Mutating a nanobody against an N-acetyltransferase

The target is an N-acetyltransferase from Herbaspirillum rubrisubalbicans: MASLGTLRLRLRLPYTRLMSSSYQVRQISKDDGETLRSIRIAALTDAPYAFGATLEEALAQPLDEFDATAARHATSETSTSFFLNHEMSVVGTVGAFIEAASSGQAYICALWLAPNHRGSNGATMLVDEANRWLFTRGVESVNAWVANSNARAAAFYRKFGFTPTARTQRLPSNPLELETLWVISRPTGKFYS
The binder is a nanobody, numbered straight along its chain, and it starts as: QVQLVESGGGLVQAEGSLRLSCLVSGDISDALFMGWYRQAPGKQREFVARIILKGITEYADSVRGRFTISKDNSKKTLYLQMGSLQPEDTAVYYCRLLTVRKYWGQGTQVTVSS
Everything below, structures and verdicts alike, is a structure prediction model's view of the interface, and none of it was measured in a laboratory.

Had the binder carried I to V at position 52, would it have held the target more firmly? I52 sits in the second CDR loop, where its greasy side chain lies against the target's S38 and I41. The prediction is no, about as firmly as before. V52 still reaches both residues, and the binder's I56 now also rests on the target's L55. Valine is only slightly smaller than isoleucine and just as greasy, which probably explains the small effect. The working design stays as it was.

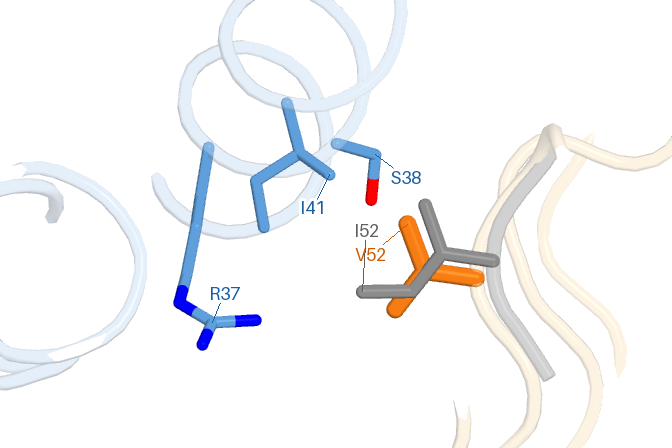
Close-up of I to V at position 52, with the old side chain in gray, the new one in orange and the target's R37, S38 and I41 in blue. The close-ups each come from a single predicted structure, whose polar contacts are dashed; the description keeps to bonds found in a majority of the models.

In the computational model, does R to K at position 96 tighten or loosen the complex? R96, in the third CDR loop, forms a salt bridge with the target's E34. Neither, it turns out; the modelled complex is about as strong as before. K96 makes the same salt bridge, although the binder's Y37 loses its hydrogen bond to E34. Both side chains are positively charged, and that charge is likely what matters most beside a glutamate. The working design keeps its arginine.

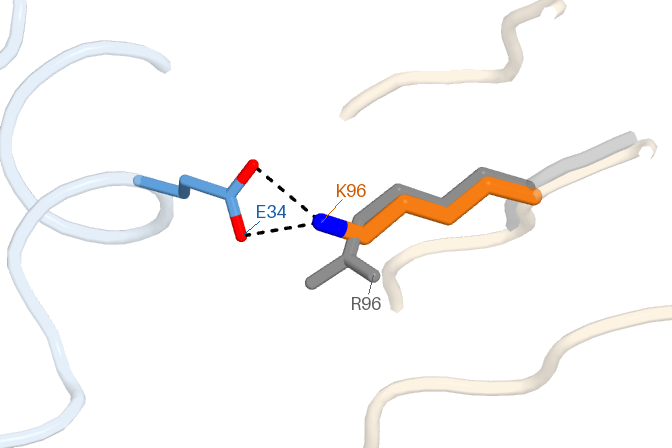
Close-up of R to K at position 96, beside the target's E34.

Suppose V to M at position 100 were introduced into the binder. What would happen to its binding? V100, also in the third loop, nestles among the target's N85, M88 and S89, and its backbone is hydrogen-bonded to the backbone of M88. Binding would probably weaken. M100 keeps the backbone bond and its contact with M88 but lets go of N85 and S89. A long, flexible side chain seems to fill this spot less well than a compact, branched one. Valine stays.

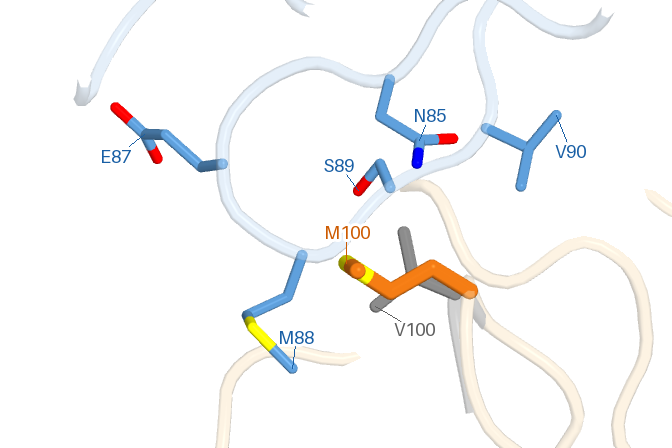
Close-up of V to M at position 100, with the target's N85, M88 and S89 among the residues drawn.

Can I order a mutant with L to K at position 32 and T to S at position 99 without worrying about losing binding? L32, in the first CDR loop, lies against the target's T35, S38 and V90, while T99 only grazes M88 and V90. No, binding likely drops, and by a lot. The model can place neither new side chain with confidence. A charged lysine is a poor match for a spot that held a greasy leucine, which may be the larger problem, but the two substitutions were not tested apart. The working design is unchanged.

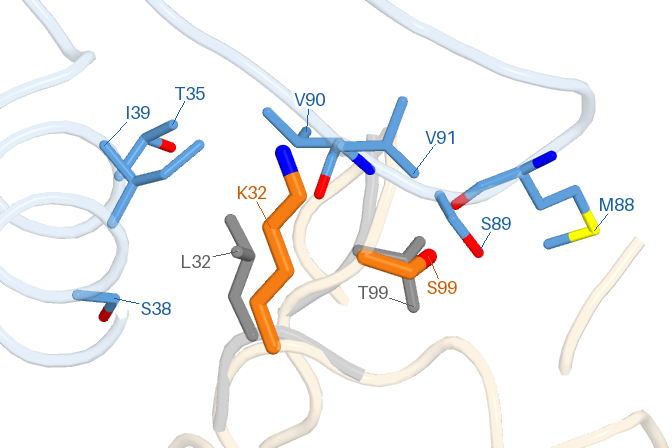
Close-up of L to K at position 32 and T to S at position 99, laid onto the earlier design's pose, with the target's T35, S38, M88 and V90 among the residues drawn.

Would swapping the working design for a mutant with L to S at position 32 and K to Y at position 54 improve our hit? L32 makes the contacts just described, and K54, in the second loop, leans on the target's A42 and T45. No, the model expects a severe setback. Again neither new side chain finds a trustworthy position. Serine is small and polar, so it cannot replace leucine's greasy surface; whether the tyrosine also does harm cannot be told from this pair. Both old residues remain.

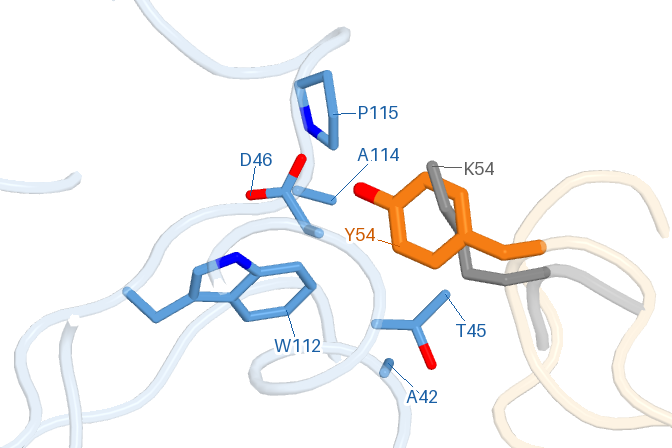
Close-up of K to Y at position 54, with the target's A42 and T45 among the residues drawn.

Had the binder carried V to I at position 100 together with R to Y at position 101, would it have held on more firmly? V100 has its place among N85, M88 and S89, while R101 has no steady contact with the target. Yes, more firmly, by the model's estimate. I100 keeps every contact V100 had, backbone bond included, and Y101 now rests on M88. The hydrogen bond from the binder's Y37 to E34 is lost. A little more greasy surface around M88 may account for the gain, though the pair doesn't show which substitution matters. Both are carried forward.

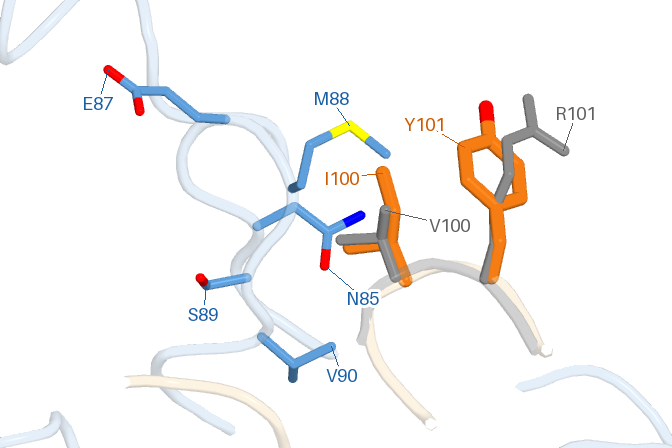
Close-up of V to I at position 100 and R to Y at position 101, with the target's N85, M88 and S89 among the residues drawn.

In the model, does K to G at position 54 tighten or loosen the complex? The lysine still leans on the target's A42 and T45, and glycine has no side chain to put there. It tightens the predicted complex. All that remains is a faint touch on T45, so the contacts alone don't explain the gain. One may infer only that the lysine's contacts were worth little. G54 joins the working design.

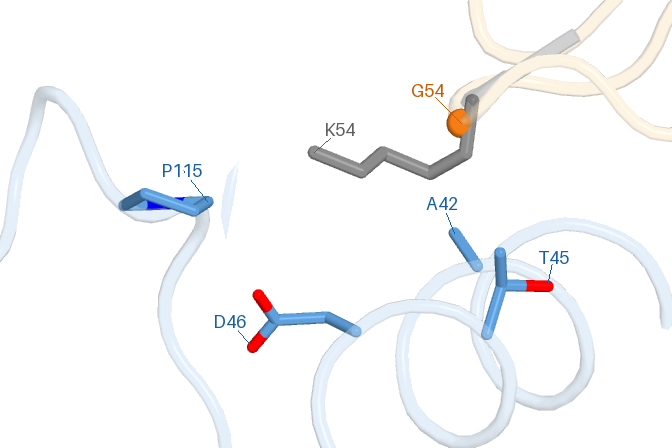
Close-up of K to G at position 54, with the target's A42 and T45 among the residues drawn.

Suppose I to V at position 52 returned, this time with G to S at position 54. What would happen to binding? I52 still covers the target's S38 and I41, and G54 just brushes T45. Binding would probably weaken a great deal. S54 gains a hydrogen bond to T45, but V52 keeps only a light touch on I41. Elsewhere, the binder's I56 trades I41 for L55, and T99 loses the hydrogen bond from its side chain to the backbone of M88. Since V52 alone changed little in the starting design, suspicion falls on the serine or on the combination, but this mutant can't settle it. The working design stands.

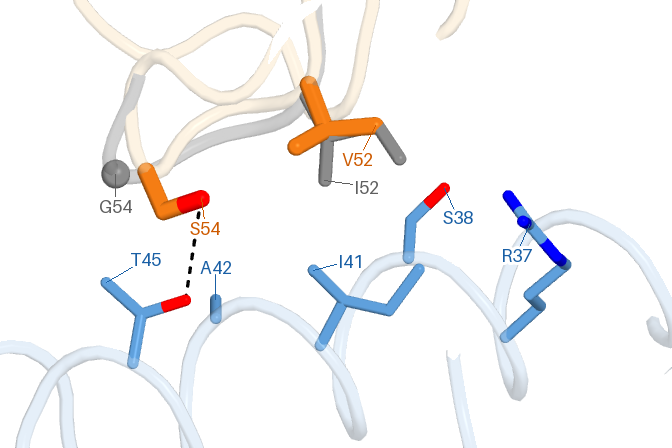
Close-up of I to V at position 52 and G to S at position 54, with the target's S38, I41 and T45 among the residues drawn.

Can I order I to F at position 52 without worrying about losing binding? The isoleucine has the same two neighbors, S38 and I41. No, binding likely drops. Yet F52 touches both of them, and the binder's I56 even picks up T45 and L59. The contact list therefore doesn't explain the loss; perhaps the bulkier aromatic ring simply fits less comfortably. Isoleucine stays.

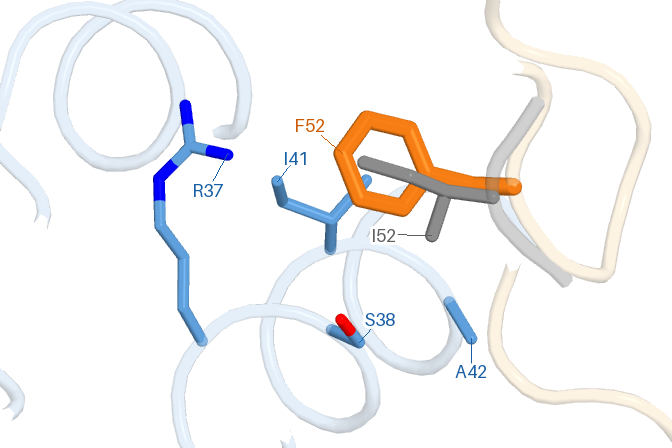
Close-up of I to F at position 52, with the target's S38 and I41 among the residues drawn.

Would swapping the working design for the D to N mutant at position 30 improve our hit? D30, in the first loop, lightly touches the target's S89, N116 and H117. No, the model calls it a lateral change. N30 still grazes S89 and N116, while the binder's T99 loses its hydrogen bond to the backbone of M88. The two side chains are alike in size, and the aspartate's negative charge was making no strong contact, so little was probably at stake. The aspartate is kept.

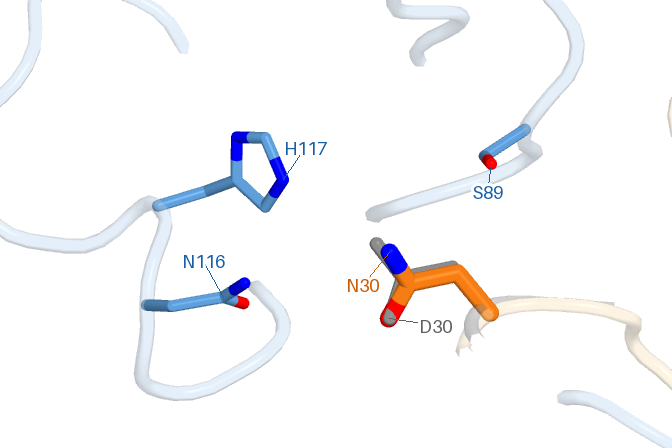
Close-up of D to N at position 30, near the target's S89, N116 and H117.

Had the binder carried L to F at position 32, would it have held the target more firmly? In the working design L32 lies against four target residues: T35, S38, I39 and V90. No, far less firmly, the model predicts. It cannot place F32 with any confidence. Phenylalanine is greasy too, so greasiness alone doesn't seem to be enough here; size and shape likely count as well. Leucine remains.

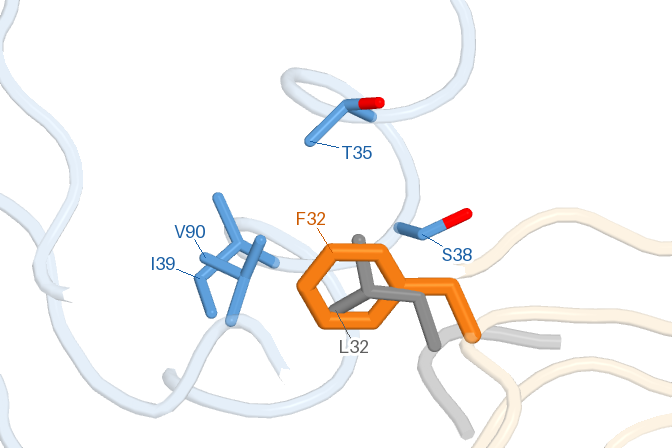
Close-up of L to F at position 32, with the target's T35, S38, I39 and V90.

In the model, do four substitutions together, F to Y at position 33, L to P at 98, T to I at 99 and Y to F at 101, tighten or loosen the complex? F33 and L98 both lie against E34, T99 hydrogen-bonds to the backbone of M88, and Y101 rests on M88. They loosen the predicted complex. Y33 adds S38 and I99 meets N85 and M88, but P98 and F101 make only faint contacts. The binder's V2 reaches M88, and the backbones of D30 and L32 each bond to S89. Against that, L53 leaves A42, and I100 loses both N85 and its backbone bond to M88. That last loss may weigh heavily, but no single substitution can be blamed. None is kept.

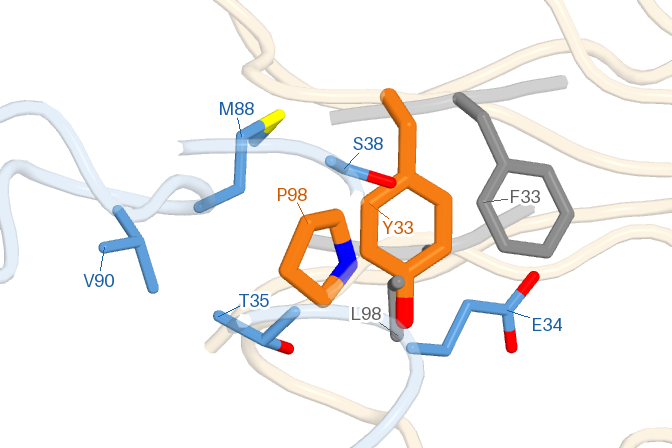
Close-up of F to Y at position 33 and L to P at position 98, with the target's E34, T35, S38 and M88 among the residues drawn.

Suppose L to M at position 32 and I to M at position 56 were introduced. What would happen to binding? L32 has its four neighbors, and I56 lies on the target's I41. Binding would probably weaken badly. M32 keeps S38, I39 and V90 but loses T35, while M56 keeps I41 and adds L55 and L59. The contacts hardly foretell so large a fall. Methionine's flexibility may be a cost, though the two positions can't be separated. The working design holds.

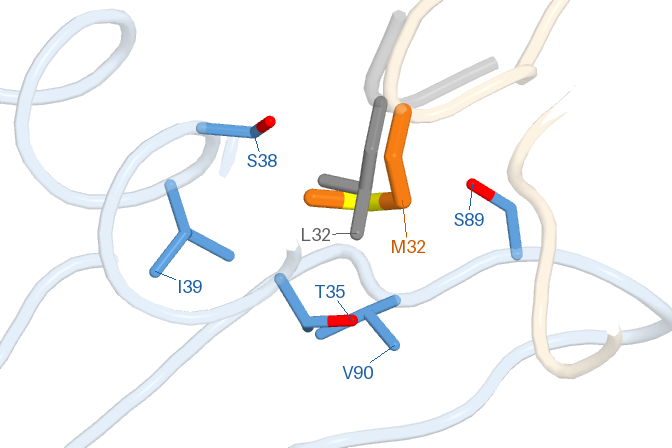
Close-up of L to M at position 32, with the target's T35, S38, I39 and V90 among the residues drawn.

Can I order D to N at position 30, L to M at 53, E to Q at 58 and R to K at 96, all in one mutant, without worrying? D30 makes its light touches, L53 lies on A42, E58 forms a salt bridge with the target's R37, and R96 forms one with E34. No, binding likely drops. N30, M53 and K96 largely keep the old contacts, and the binder's K102 gains a salt bridge with E34. Q58, however, has only a hydrogen bond to R37 and a contact with L59. Losing the charge pair is a plausible cause, not a proven one. All four substitutions are dropped.

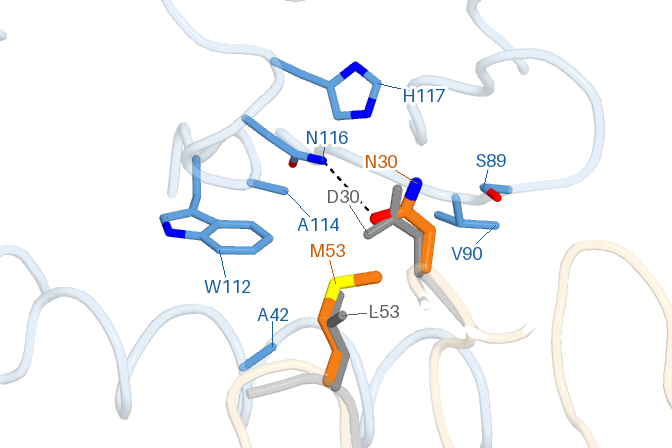
Close-up of L to M at position 53 and D to N at position 30, with the target's A42, S89, N116 and H117 among the residues drawn.

Would swapping the working design for a mutant with only E to Q at position 58 improve our hit? The glutamate's partner is R37. No, it is a large setback in the model's view. Q58 again hydrogen-bonds to R37 and touches L59, so contact isn't missing; negative charge is. Glutamine is nearly the same size as glutamate but neutral, which makes the lost salt bridge the likely reason. Glutamate stays.

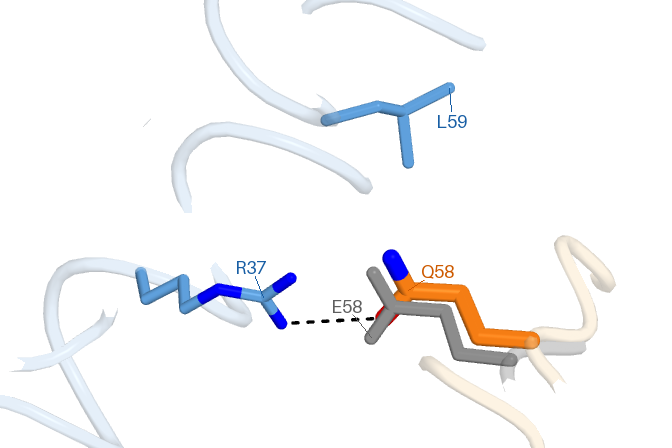
Close-up of E to Q at position 58, with the target's R37 and L59.

Had the binder carried S to T at position 29, D to N at 30, F to A at 33 and T to L at 99, would it have held on more firmly? S29 has no steady contact, D30 has its light ones, F33 lies against E34, and T99 hydrogen-bonds to the backbone of M88. Yes, more firmly, the model predicts. N30 now rests on V91 and hydrogen-bonds to N116 and H117, and L99 covers M88. T29 and A33 add only faint touches, L32 gives up S38, and Y101 loosens its hold on M88. Polar contacts at position 30 and greasy ones at 99 may both help, but the group can't be divided. All four are carried forward.

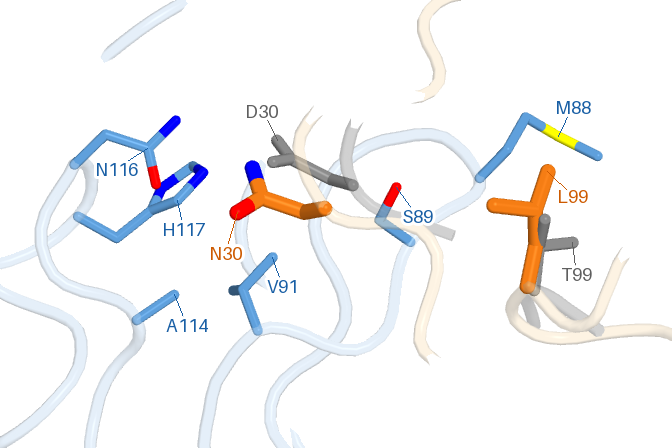
Close-up of D to N at position 30 and T to L at position 99, with the target's M88, V91, N116 and H117 among the residues drawn.

In the model, do N to D at position 30 and Y to K at position 101 tighten or loosen the complex? N30 has its new contacts with V91, N116 and H117, and Y101 now only skims M88. Neither; the predicted strength is about the same. D30 keeps V91 and the bond to H117 but loses the one to N116, K101 finds no steady partner, and the binder's L32 regains S38. Either both positions tolerate the exchange or small effects cancel. The working design is kept.

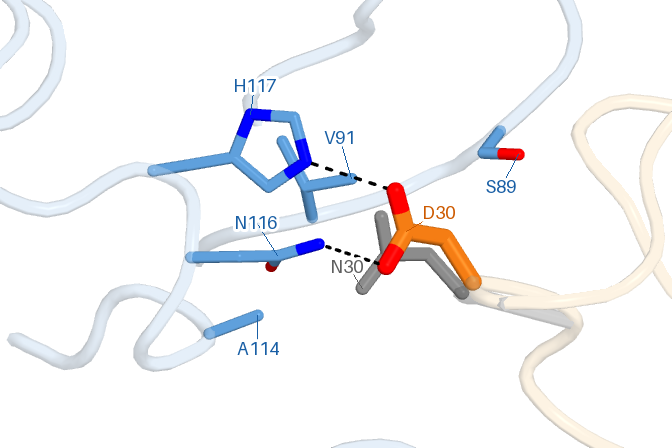
Close-up of N to D at position 30, with the target's V91, N116 and H117 among the residues drawn.

Suppose L to F at position 53 and E to D at position 58 were introduced. What would happen to binding? L53 lies on A42, and E58 holds its salt bridge with R37. Binding would probably weaken greatly. F53 spreads over A42, W112 and A114, and D58 still pairs with R37. The binder's L32, I52 and I56 gain contacts too, while N30 loses V91. So the contact list doesn't explain the fall. Aspartate is shorter than glutamate and phenylalanine bulkier than leucine, and either could be at fault. Neither is kept.

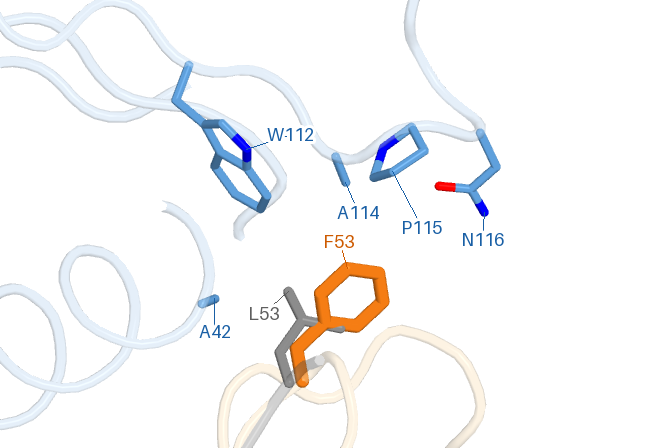
Close-up of L to F at position 53, with the target's A42, W112 and A114 among the residues drawn.

The best design overall is therefore the mutant that brought in T29, N30, A33 and L99, on top of G54, I100 and Y101; the model expects it to bind far better than the start. Its sequence: QVQLVESGGGLVQAEGSLRLSCLVSGDITNALAMGWYRQAPGKQREFVARIILGGITEYADSVRGRFTISKDNSKKTLYLQMGSLQPEDTAVYYCRLLLIYKYWGQGTQVTVSS

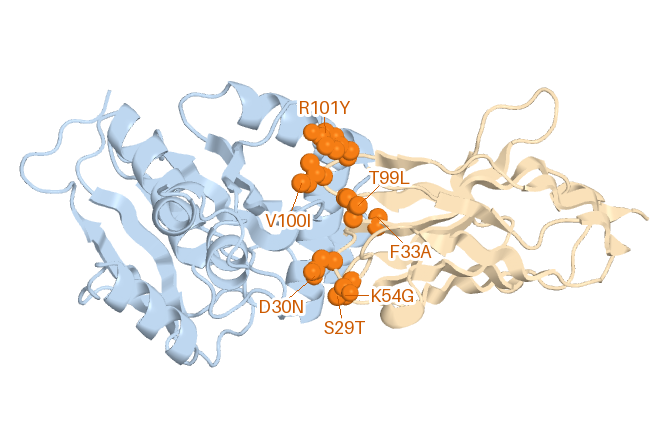
The whole final complex, with the target in pale blue, the binder in pale orange and the side chains that differ from the start as orange spheres.

What, then, does this target want from a binder? The predictions favor leucine at position 32, against T35, I39 and V90. Phenylalanine alone fails there, and lysine, serine and methionine fail in company. They favor glutamate at 58, facing R37: neutral glutamine does badly alone, and aspartate does badly beside another substitution. Position 96 wants a positive charge for E34, and lysine serves about as well as arginine when changed alone.

Around M88, position 100 suits a compact, branched, greasy side chain; isoleucine arrived with a partner, but methionine alone was worse. Position 52 favors isoleucine, with valine about equal in the starting design and phenylalanine worse. At 54, glycine beats lysine, and the mutants with tyrosine or serine there did poorly, though never tested alone. Position 30 accepts aspartate or asparagine. Leucine at 99 and alanine at 33 belong to a favored group, so their separate worth is open, as is the case against other side chains at 53.

What should be avoided is putting charge or polarity in place of leucine 32, neutralizing glutamate 58, and trusting added contacts by themselves: several mutants here gained contacts and were still predicted to bind worse.